# Variants of a minibinder against mycoredoxin 1

The target is mycoredoxin 1 from Thermaceae.

Target sequence: MARVLVYGTEWCPLTLGFRKYLQQSGIPFELHDVERDPEAEQAVRAMNGGKLKFPMVAVGELEGHWKPGDDARTLKNPRLAELQEALQRYGFTIS

Starting minibinder: SKLRMVAELMYEFEDFMDKEDIPMEKSRDEFLAMFLEFAEKNGYDAKEIEALMYAFFALLAGDS

This is the structural model for those sequences.
């Protein structure tokens, strides 16, 4: 089953924008705070060659935090259209 | 609107950081310092951007 993971911080306006969109669209998601959760920071660093970048969104067949080799798409601070495309690819209903 | 301007600037900042392969700071204050430096270099009034960011932080404090 596909999942949506948002990696960011509670104070980042872009992170909160993704949360608001997903909540309003009825799309289930998890928000993982890279400042407070070392495992979330580790996952984001794994997506980015060891470097911390956020917000990140992972969409796909995920059993926990994103790992190399997962059947998932990772998005670096996506625009809404890019996020919607990834969501549709993994079977989420948009609108 | 000023909120849309800040959002677009932040997207530009993230794009710049990615293109330059510069890691982001997880500390809010350190992140803000980098963002405001970027804003100033790109011709924005860093004091105005900072005020808008602190207004965002105040609205978000305790609300999640």
């Amino acid at each position: 089953m596909a999942r949506v993971l948002v990696y960011g911080t509670e104070w980042c306006p872009l992170t909160l924008g993704f949360r608001k969109y997903l909540q309003q669209s009825g799309i289930p998601f998890e928000l993982h705070d890279v400042e407070r959760d070392p495992e979330a920071e580790q996952a984001v660093r794994a997506m980015n060659g060891g470097k911390l970048k956020f917000p990140m969104v992972a969409v796909g067949e995920l059993e926990g935090h994103w790992k190399p080799g997962d059947d998932a798409r990772t998005l670096k601070n996506p625009r809404l259209a890019e996020l919607q495309e990834a969501l549709q690819r993994y079977g989420f209903t948009i609108s | 609107s000023k909120l849309r301007m800040v959002a677009e600037l932040m997207y530009e900042f993230e794009d710049f950081m990615d293109k330059e392969d510069i890691p982001m700071e997880k500390s809010r204050d350190e992140f803000l310092a980098m963002f405001l430096e970027f804003a100033e270099k790109n011709g924005y009034d860093a004091k105005e951007i900072e005020a808008l960011m602190y207004a965002f932080f105040a609205l978000l404090a305790g609300d999640s």

All structures and effects described here come from computation, not from experiment.

## The binder's outer helices and connecting loop

The first trial makes the change L60F, which is predicted to keep binding steady. Leu60, in the binder's third helix, rests against the target's Leu16, and phenylalanine does the same. The larger ring finds no new partner, so either nonpolar side chain seems adequate. The starting design remains the running best.

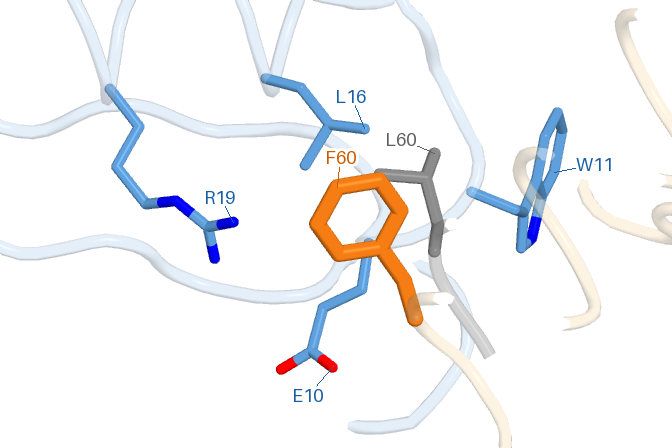
L60F near the target's Trp11, Leu16 and Arg19, with the old side chain gray, the new one orange and target residues blue. Throughout, dashed lines are the polar contacts of just the one model drawn; the discussion ignores those that don't recur across predictions.

Together, Y11S and D21G reduce predicted target engagement. The binder's Tyr11 lies against the target's Leu14, Asn77 and Arg79 and hydrogen-bonds to the backbone of its Pro78, while the binder's Asp21 forms salt bridges with the target's Lys51 and Lys53. The variant cannot be placed reliably, and neither change can be blamed alone.

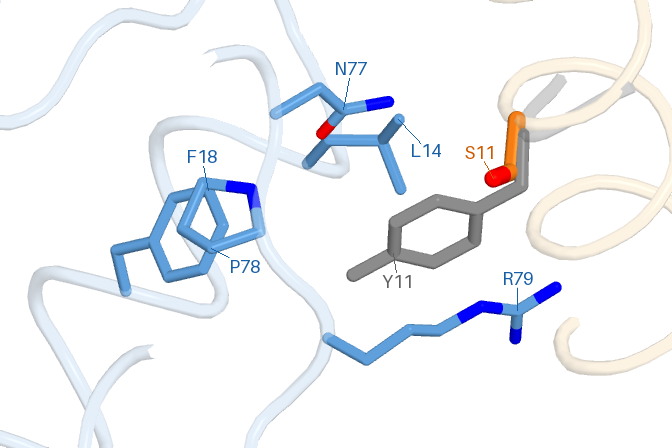
Y11S overlaid on the earlier design's pose, near the target's Leu14, Asn77, Pro78 and Arg79.

The S27M variant is expected to bind less strongly. Ser27, in the binder's loop, only grazes the target's Trp11 and Glu35. With methionine there is no dependable binding geometry, so the contacts leave the loss unexplained.

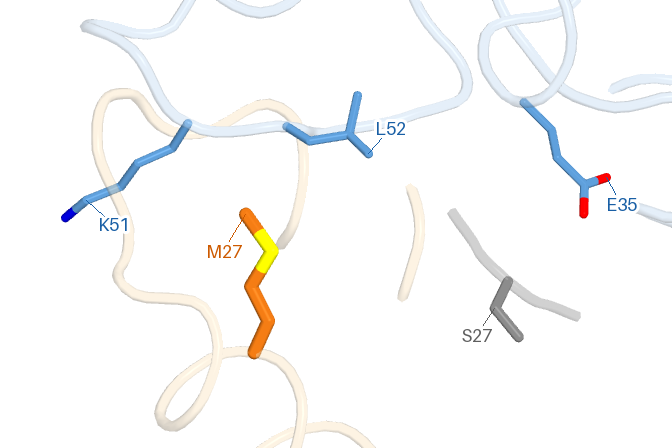
S27M overlaid on the earlier design's pose, beside the target's Glu35, Lys51 and Leu52.

Under Y11N, predicted binding is far better. Asparagine trades the tyrosine's broad contact for a hydrogen bond to the target's Asn77. Elsewhere, the binder's Phe56 meets the target's Leu16, and the binder's Glu8 loses its salt bridge to the target's Arg79. A compact amide plausibly suits this polar target loop better than a bulky ring. Y11N enters the running best.

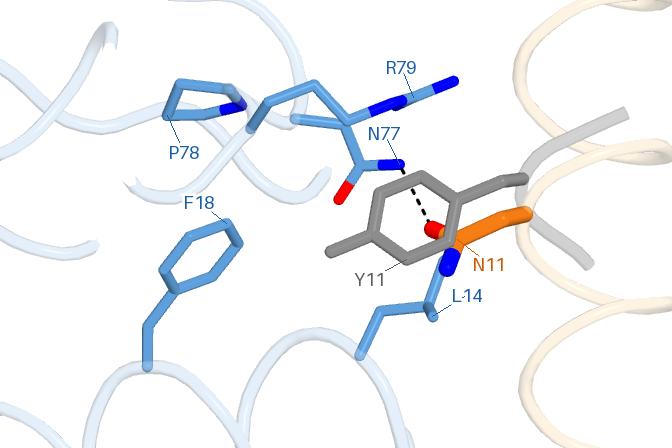
Y11N among the target's Leu14, Asn77, Pro78 and Arg79.

## Around the target's Trp11, Leu14 and Leu16

Here F57Y lowers predicted binding. The binder's Phe57 leans on the target's Trp11, and tyrosine keeps that contact while also reaching the target's Leu16. The contacts do not explain the decline, although a hydroxyl near nonpolar groups can be costly without a hydrogen-bond partner.

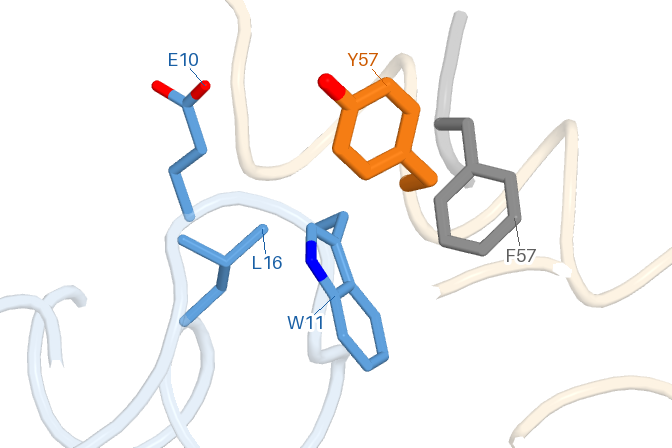
F57Y beside the target's Glu10, Trp11 and Leu16, with the old binder overlaid on the new pose.

The computed effect of E14N with E25P is a large improvement in target engagement. Like the glutamate it replaces, the binder's Asn14 touches the target's Leu14 and Asn77, but its hydrogen bond moves from Asn77 to the backbone of the target's Phe54. In the binder's loop, Pro25 settles against the target's Trp11, which glutamate hardly reaches.

The binder's Glu8 regains the target's Arg79, and the target's Lys53 exchanges a salt bridge with the binder's Asp18 for a hydrogen bond with the backbone of the binder's Ile22. Removing charge beside nonpolar groups and stiffening the loop may both help, but their shares cannot be separated. Both changes are carried forward.

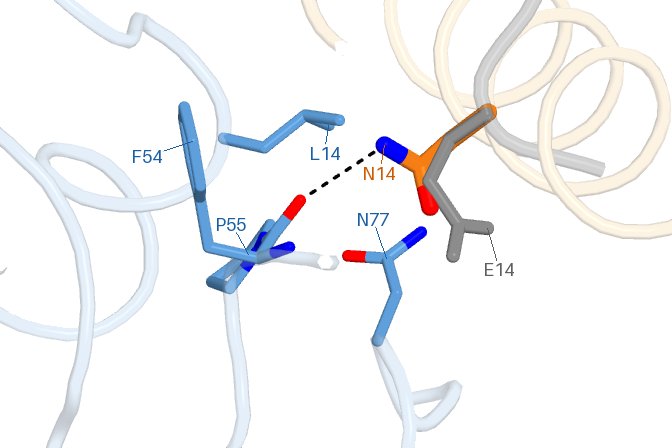
E14N with the target's Leu14, Phe54, Pro55 and Asn77.

The L60D variant is predicted to bind less strongly. In the running best, the binder's Leu60 contacts the target's Pro13, Leu16 and Lys20, whereas aspartate merely brushes Leu16. A short, charged side chain is probably a poor cover for this largely nonpolar patch, even with a lysine nearby.

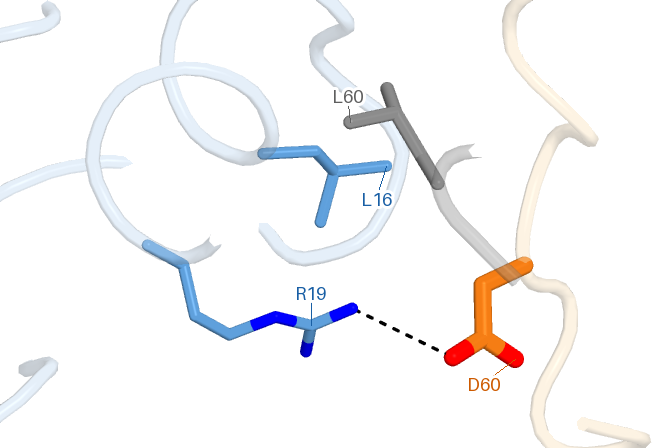
L60D near the target's Leu16 and Arg19, with the old binder overlaid on the new pose.

Under K26R, modelled binding is essentially unaffected. Lysine and arginine at this binder loop position both skim the target's Trp11 and Glu35. Exchanging one positive charge for another at so marginal a contact appears to matter little, and Lys26 stays.

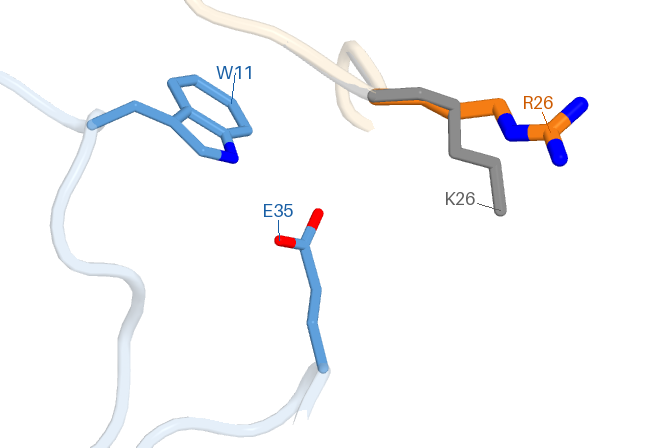
K26R beside the target's Trp11 and Glu35.

## The binder's first helix against the target's Leu14

Here M10Y and N14M sharply lower predicted binding. The binder's Tyr10 covers the target's Pro13 and Leu14 as methionine does. The binder's Met14, however, sits only loosely against the target and cannot keep the hydrogen bond to its Phe54 backbone. The binder's Glu8, Asn11 and Pro25 also lose interactions with the target's Arg79, Asn77 and Trp11, respectively, despite new contacts elsewhere in the loop. Added bulk at either position may unsettle the helix.

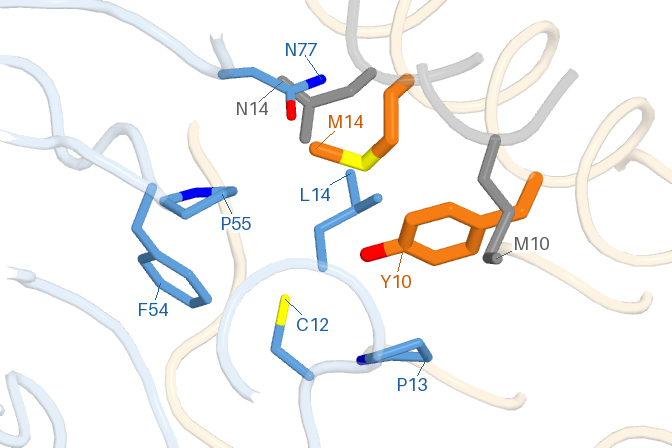
N14M and M10Y with the target's Pro13, Leu14, Phe54 and Asn77.

With N14S, computed target engagement is comparable to the running best. Serine gives up the hydrogen bond to the target's Phe54 and makes only glancing contact with its Leu14 and Asn77. That bond therefore seems dispensable when the replacement is small and polar. The binder keeps Asn14.

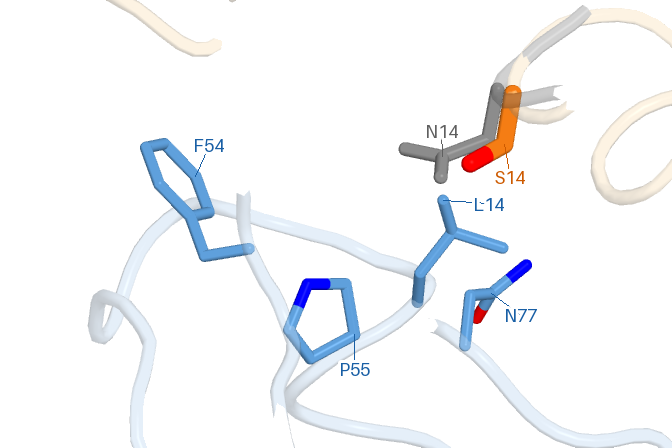
N14S with the target's Leu14, Phe54, Pro55 and Asn77.

## The target helix from Pro13 to Gln24

The variant carrying R28F and L60V is expected to bind more strongly. In the binder's second helix, Arg28 contacts the target's Trp11, while phenylalanine spans both Trp11 and the target's Pro13. The binder's Val60 fits against the target's Leu16 and Gly17, giving up leucine's contacts with Pro13 and Lys20, and the binder's Phe57 now reaches Leu16 too. A closer nonpolar fit is a reasonable explanation, though neither change is tested alone. Both join the running best.

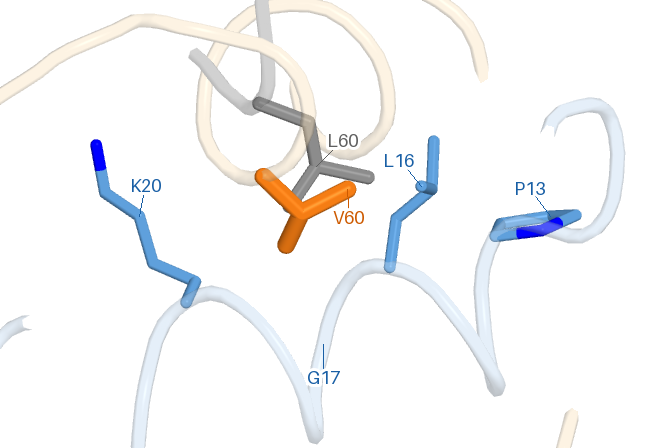
L60V with the target's Pro13, Leu16, Gly17 and Lys20.

Under S64N, predicted binding stays about the same. The binder's terminal serine lightly touches the target's Lys20 and Gln24, and asparagine adds an equally faint contact with its Gln23. Neither side chain appears to anchor the tail, and the change is not kept.

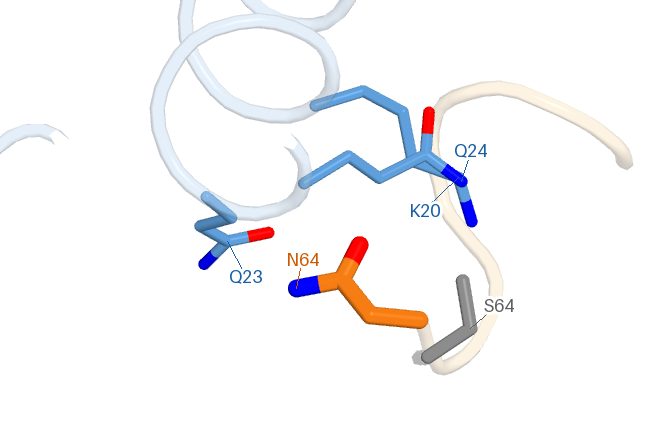
S64N near the target's Lys20, Gln23 and Gln24.

Here S27K with S64Q lowers computed binding. The binder's Lys27, like serine, scarcely meets the target's Trp11, and the binder's Gln64 has no lasting partner. The loop contacts rearrange: the binder's Met24 and Lys26 gain backbone hydrogen bonds, while its Ile22 loses the bond to the target's Lys53 and its Pro25 no longer sits on the target's Trp11. This exchange may be unfavorable, but it cannot be assigned to one change.

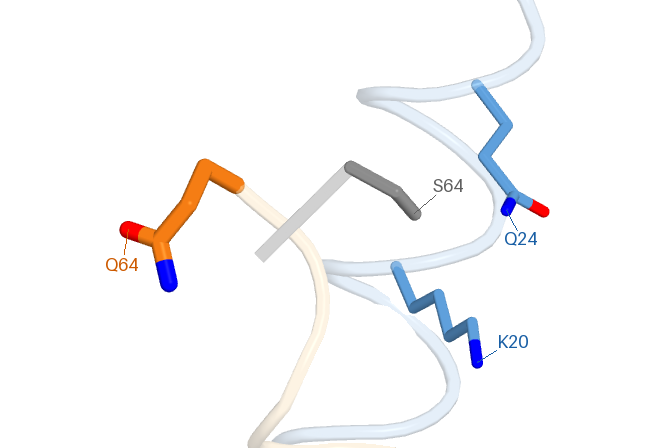
S64Q near the target's Lys20 and Gln24.

## The target's lysines and Arg79

The predicted effect of D18T with A61P is a large drop in target engagement. The binder's Asp18 forms a salt bridge with the target's Lys76, and the binder's Ala61 lies at the fringe of the target's Leu16 and Arg19. No trustworthy arrangement emerges for the variant. Threonine removes a complementary charge and proline may distort the end of the third helix, so either could be responsible.

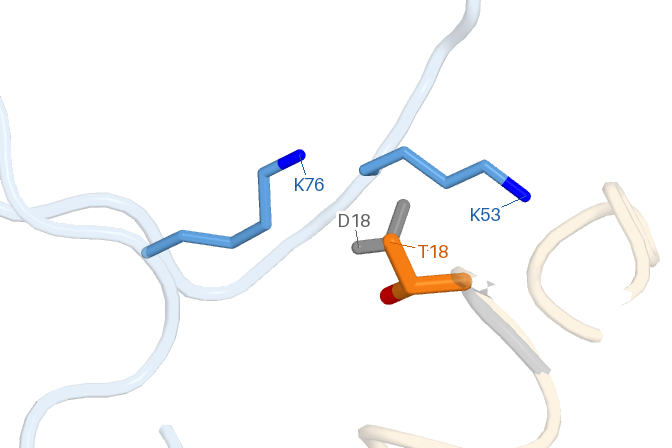
D18T overlaid on the earlier design's pose, beside the target's Lys53 and Lys76.

The variant with E8Y and G62S is predicted to bind about as strongly as the running best. The binder's Tyr8 loses the salt bridge to the target's Arg79, but the binder's Glu12 takes it over, which may cushion the loss. The binder's Ser62 retains glycine's backbone hydrogen bond to the target's Lys20 and also bonds to it through the side chain. Neither change is retained.

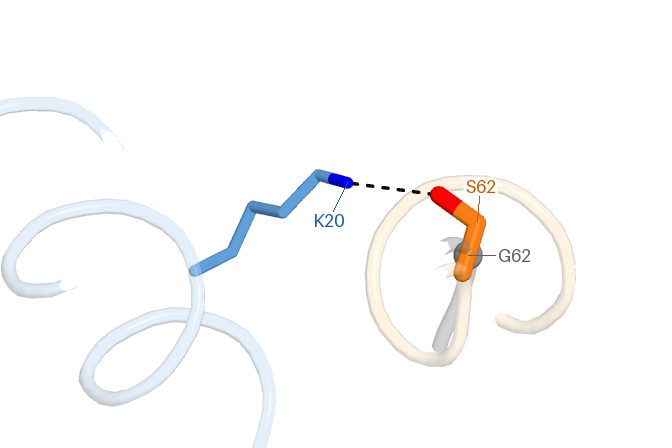
G62S beside the target's Lys20.

## The nonpolar surface around the target's Pro13

Under P25W and F57E, modelled binding is far worse. In the running best, the binder's Pro25 covers the target's Trp11, and the binder's Phe57 covers the target's Pro13 and Leu16. The variant's placement is too uncertain to read its contacts. A carboxylate facing nonpolar surface and a bulky replacement for the loop proline are both plausible liabilities.

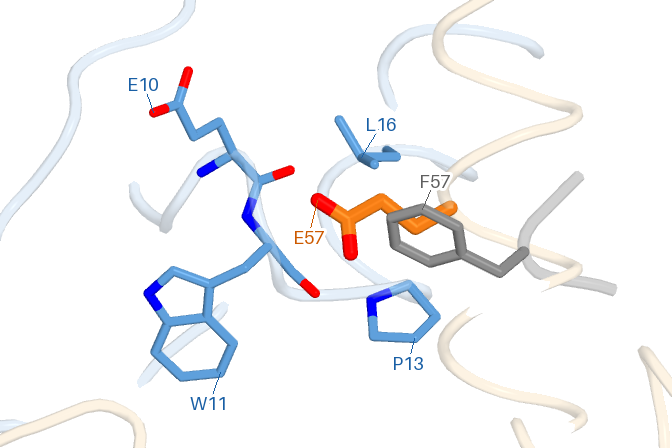
F57E with the target's Glu10, Trp11, Pro13 and Leu16.

Here N14H and F28V keep predicted binding steady. The binder's His14 preserves asparagine's contacts, including the hydrogen bond to the target's Phe54 backbone, and also reaches the target's Lys76. The binder's Val28 stays on the target's Trp11 but loses its Pro13. Each replacement seems to preserve the main chemistry of its site, although opposing effects could cancel. The running best is unchanged.

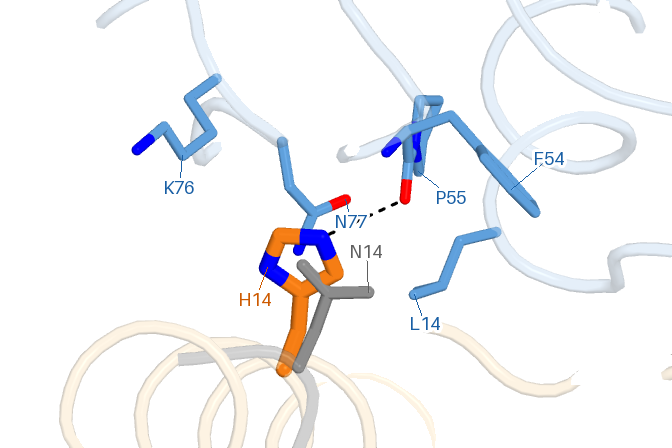
N14H among the target's Leu14, Phe54, Lys76 and Asn77.

With F28R and F57Y, computed target engagement is comparable to the running best, and neither is adopted. The binder's Arg28 touches the target's Trp11 without reaching Pro13, and the binder's Pro25 loses its hold on Trp11. The binder's Tyr57 keeps phenylalanine's contacts with the target's Pro13 and Leu16 and hydrogen-bonds to the backbone of the target's Trp11. That bond is absent in the earlier F57Y trial, which may explain why tyrosine is tolerated in this setting.

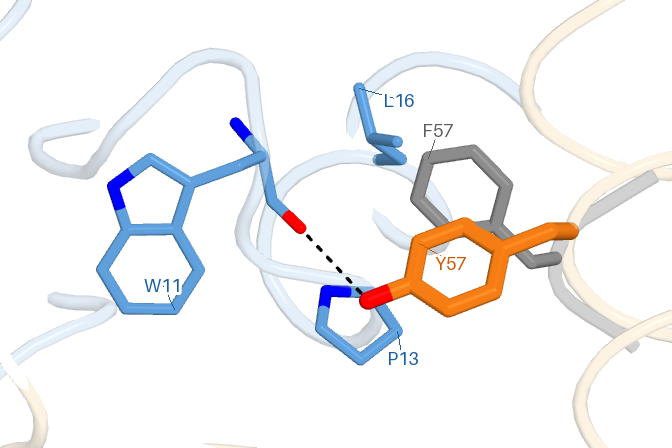
F57Y with the target's Trp11, Pro13 and Leu16.

The variant combining S27I and V60S is expected to bind far less strongly. The binder's Ile27 remains peripheral, like the serine before it, while its Ser60 loses valine's contacts with the target's Leu16 and Gly17. The binder shifts, gaining contacts with the target's Lys51 but losing interactions made by its own Glu8, Ile22 and Pro25. A need for nonpolar contact at position 60 would agree with L60D, though the loop change may also contribute.

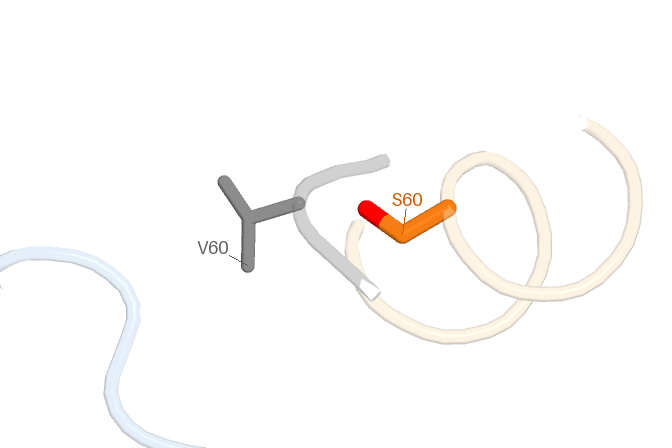
V60S with the old binder overlaid on the new pose and no target residue near enough to be drawn.

## The interface as a whole

The best design of the series carries Y11N, E14N, E25P, R28F and L60V. It is predicted to bind far better than the starting design, and its interface is modelled with confidence.

Final sequence: SKLRMVAELMNEFNDFMDKEDIPMPKSFDEFLAMFLEFAEKNGYDAKEIEALMYAFFALVAGDS

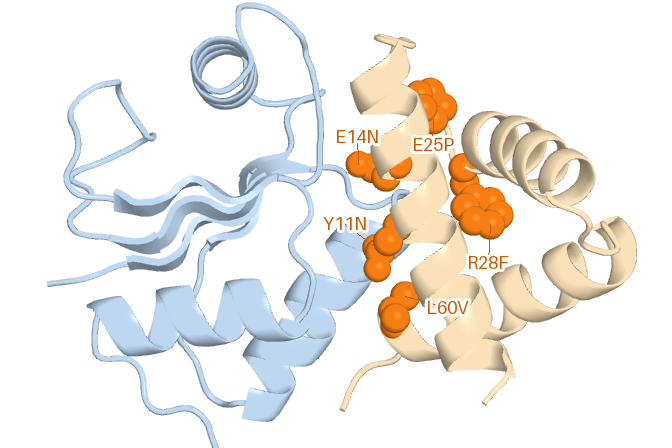
The whole final complex, with the target pale blue, the binder pale orange and side chains that differ from the start as orange spheres.

The predictions favor a nonpolar cover over the target's Trp11, Pro13, Leu14 and Leu16, supplied by the binder's Met10, Pro25, Phe28, Phe31, Phe56, Phe57 and Val60. Binder position 60 accepts leucine, phenylalanine or valine, whereas variants with aspartate or serine there fare worse. Phenylalanine is the safer choice at position 57, where tyrosine depends on its surroundings. Position 28 appears more permissive.

Along the binder's first helix, the predictions favor asparagine at position 11, bonded to the target's Asn77, and a neutral polar side chain at position 14, where asparagine, serine and, in a paired change, histidine perform similarly. Acidic binder residues complement the target's positive charges: Glu8 and Asp15 meet Arg79, Asp18 meets Lys76, and Asp21 meets Lys51 and Lys53. The binder's backbone adds hydrogen bonds to the target's Lys53 and Lys20.

Larger side chains at binder position 27 are best avoided, since every variant carrying one has weaker predicted binding. On the less certain evidence of paired changes, the predictions also disfavor removing the binder's Asp18 or Asp21, placing proline at position 61, combining tyrosine at 10 with methionine at 14, and combining tryptophan at 25 with glutamate at 57.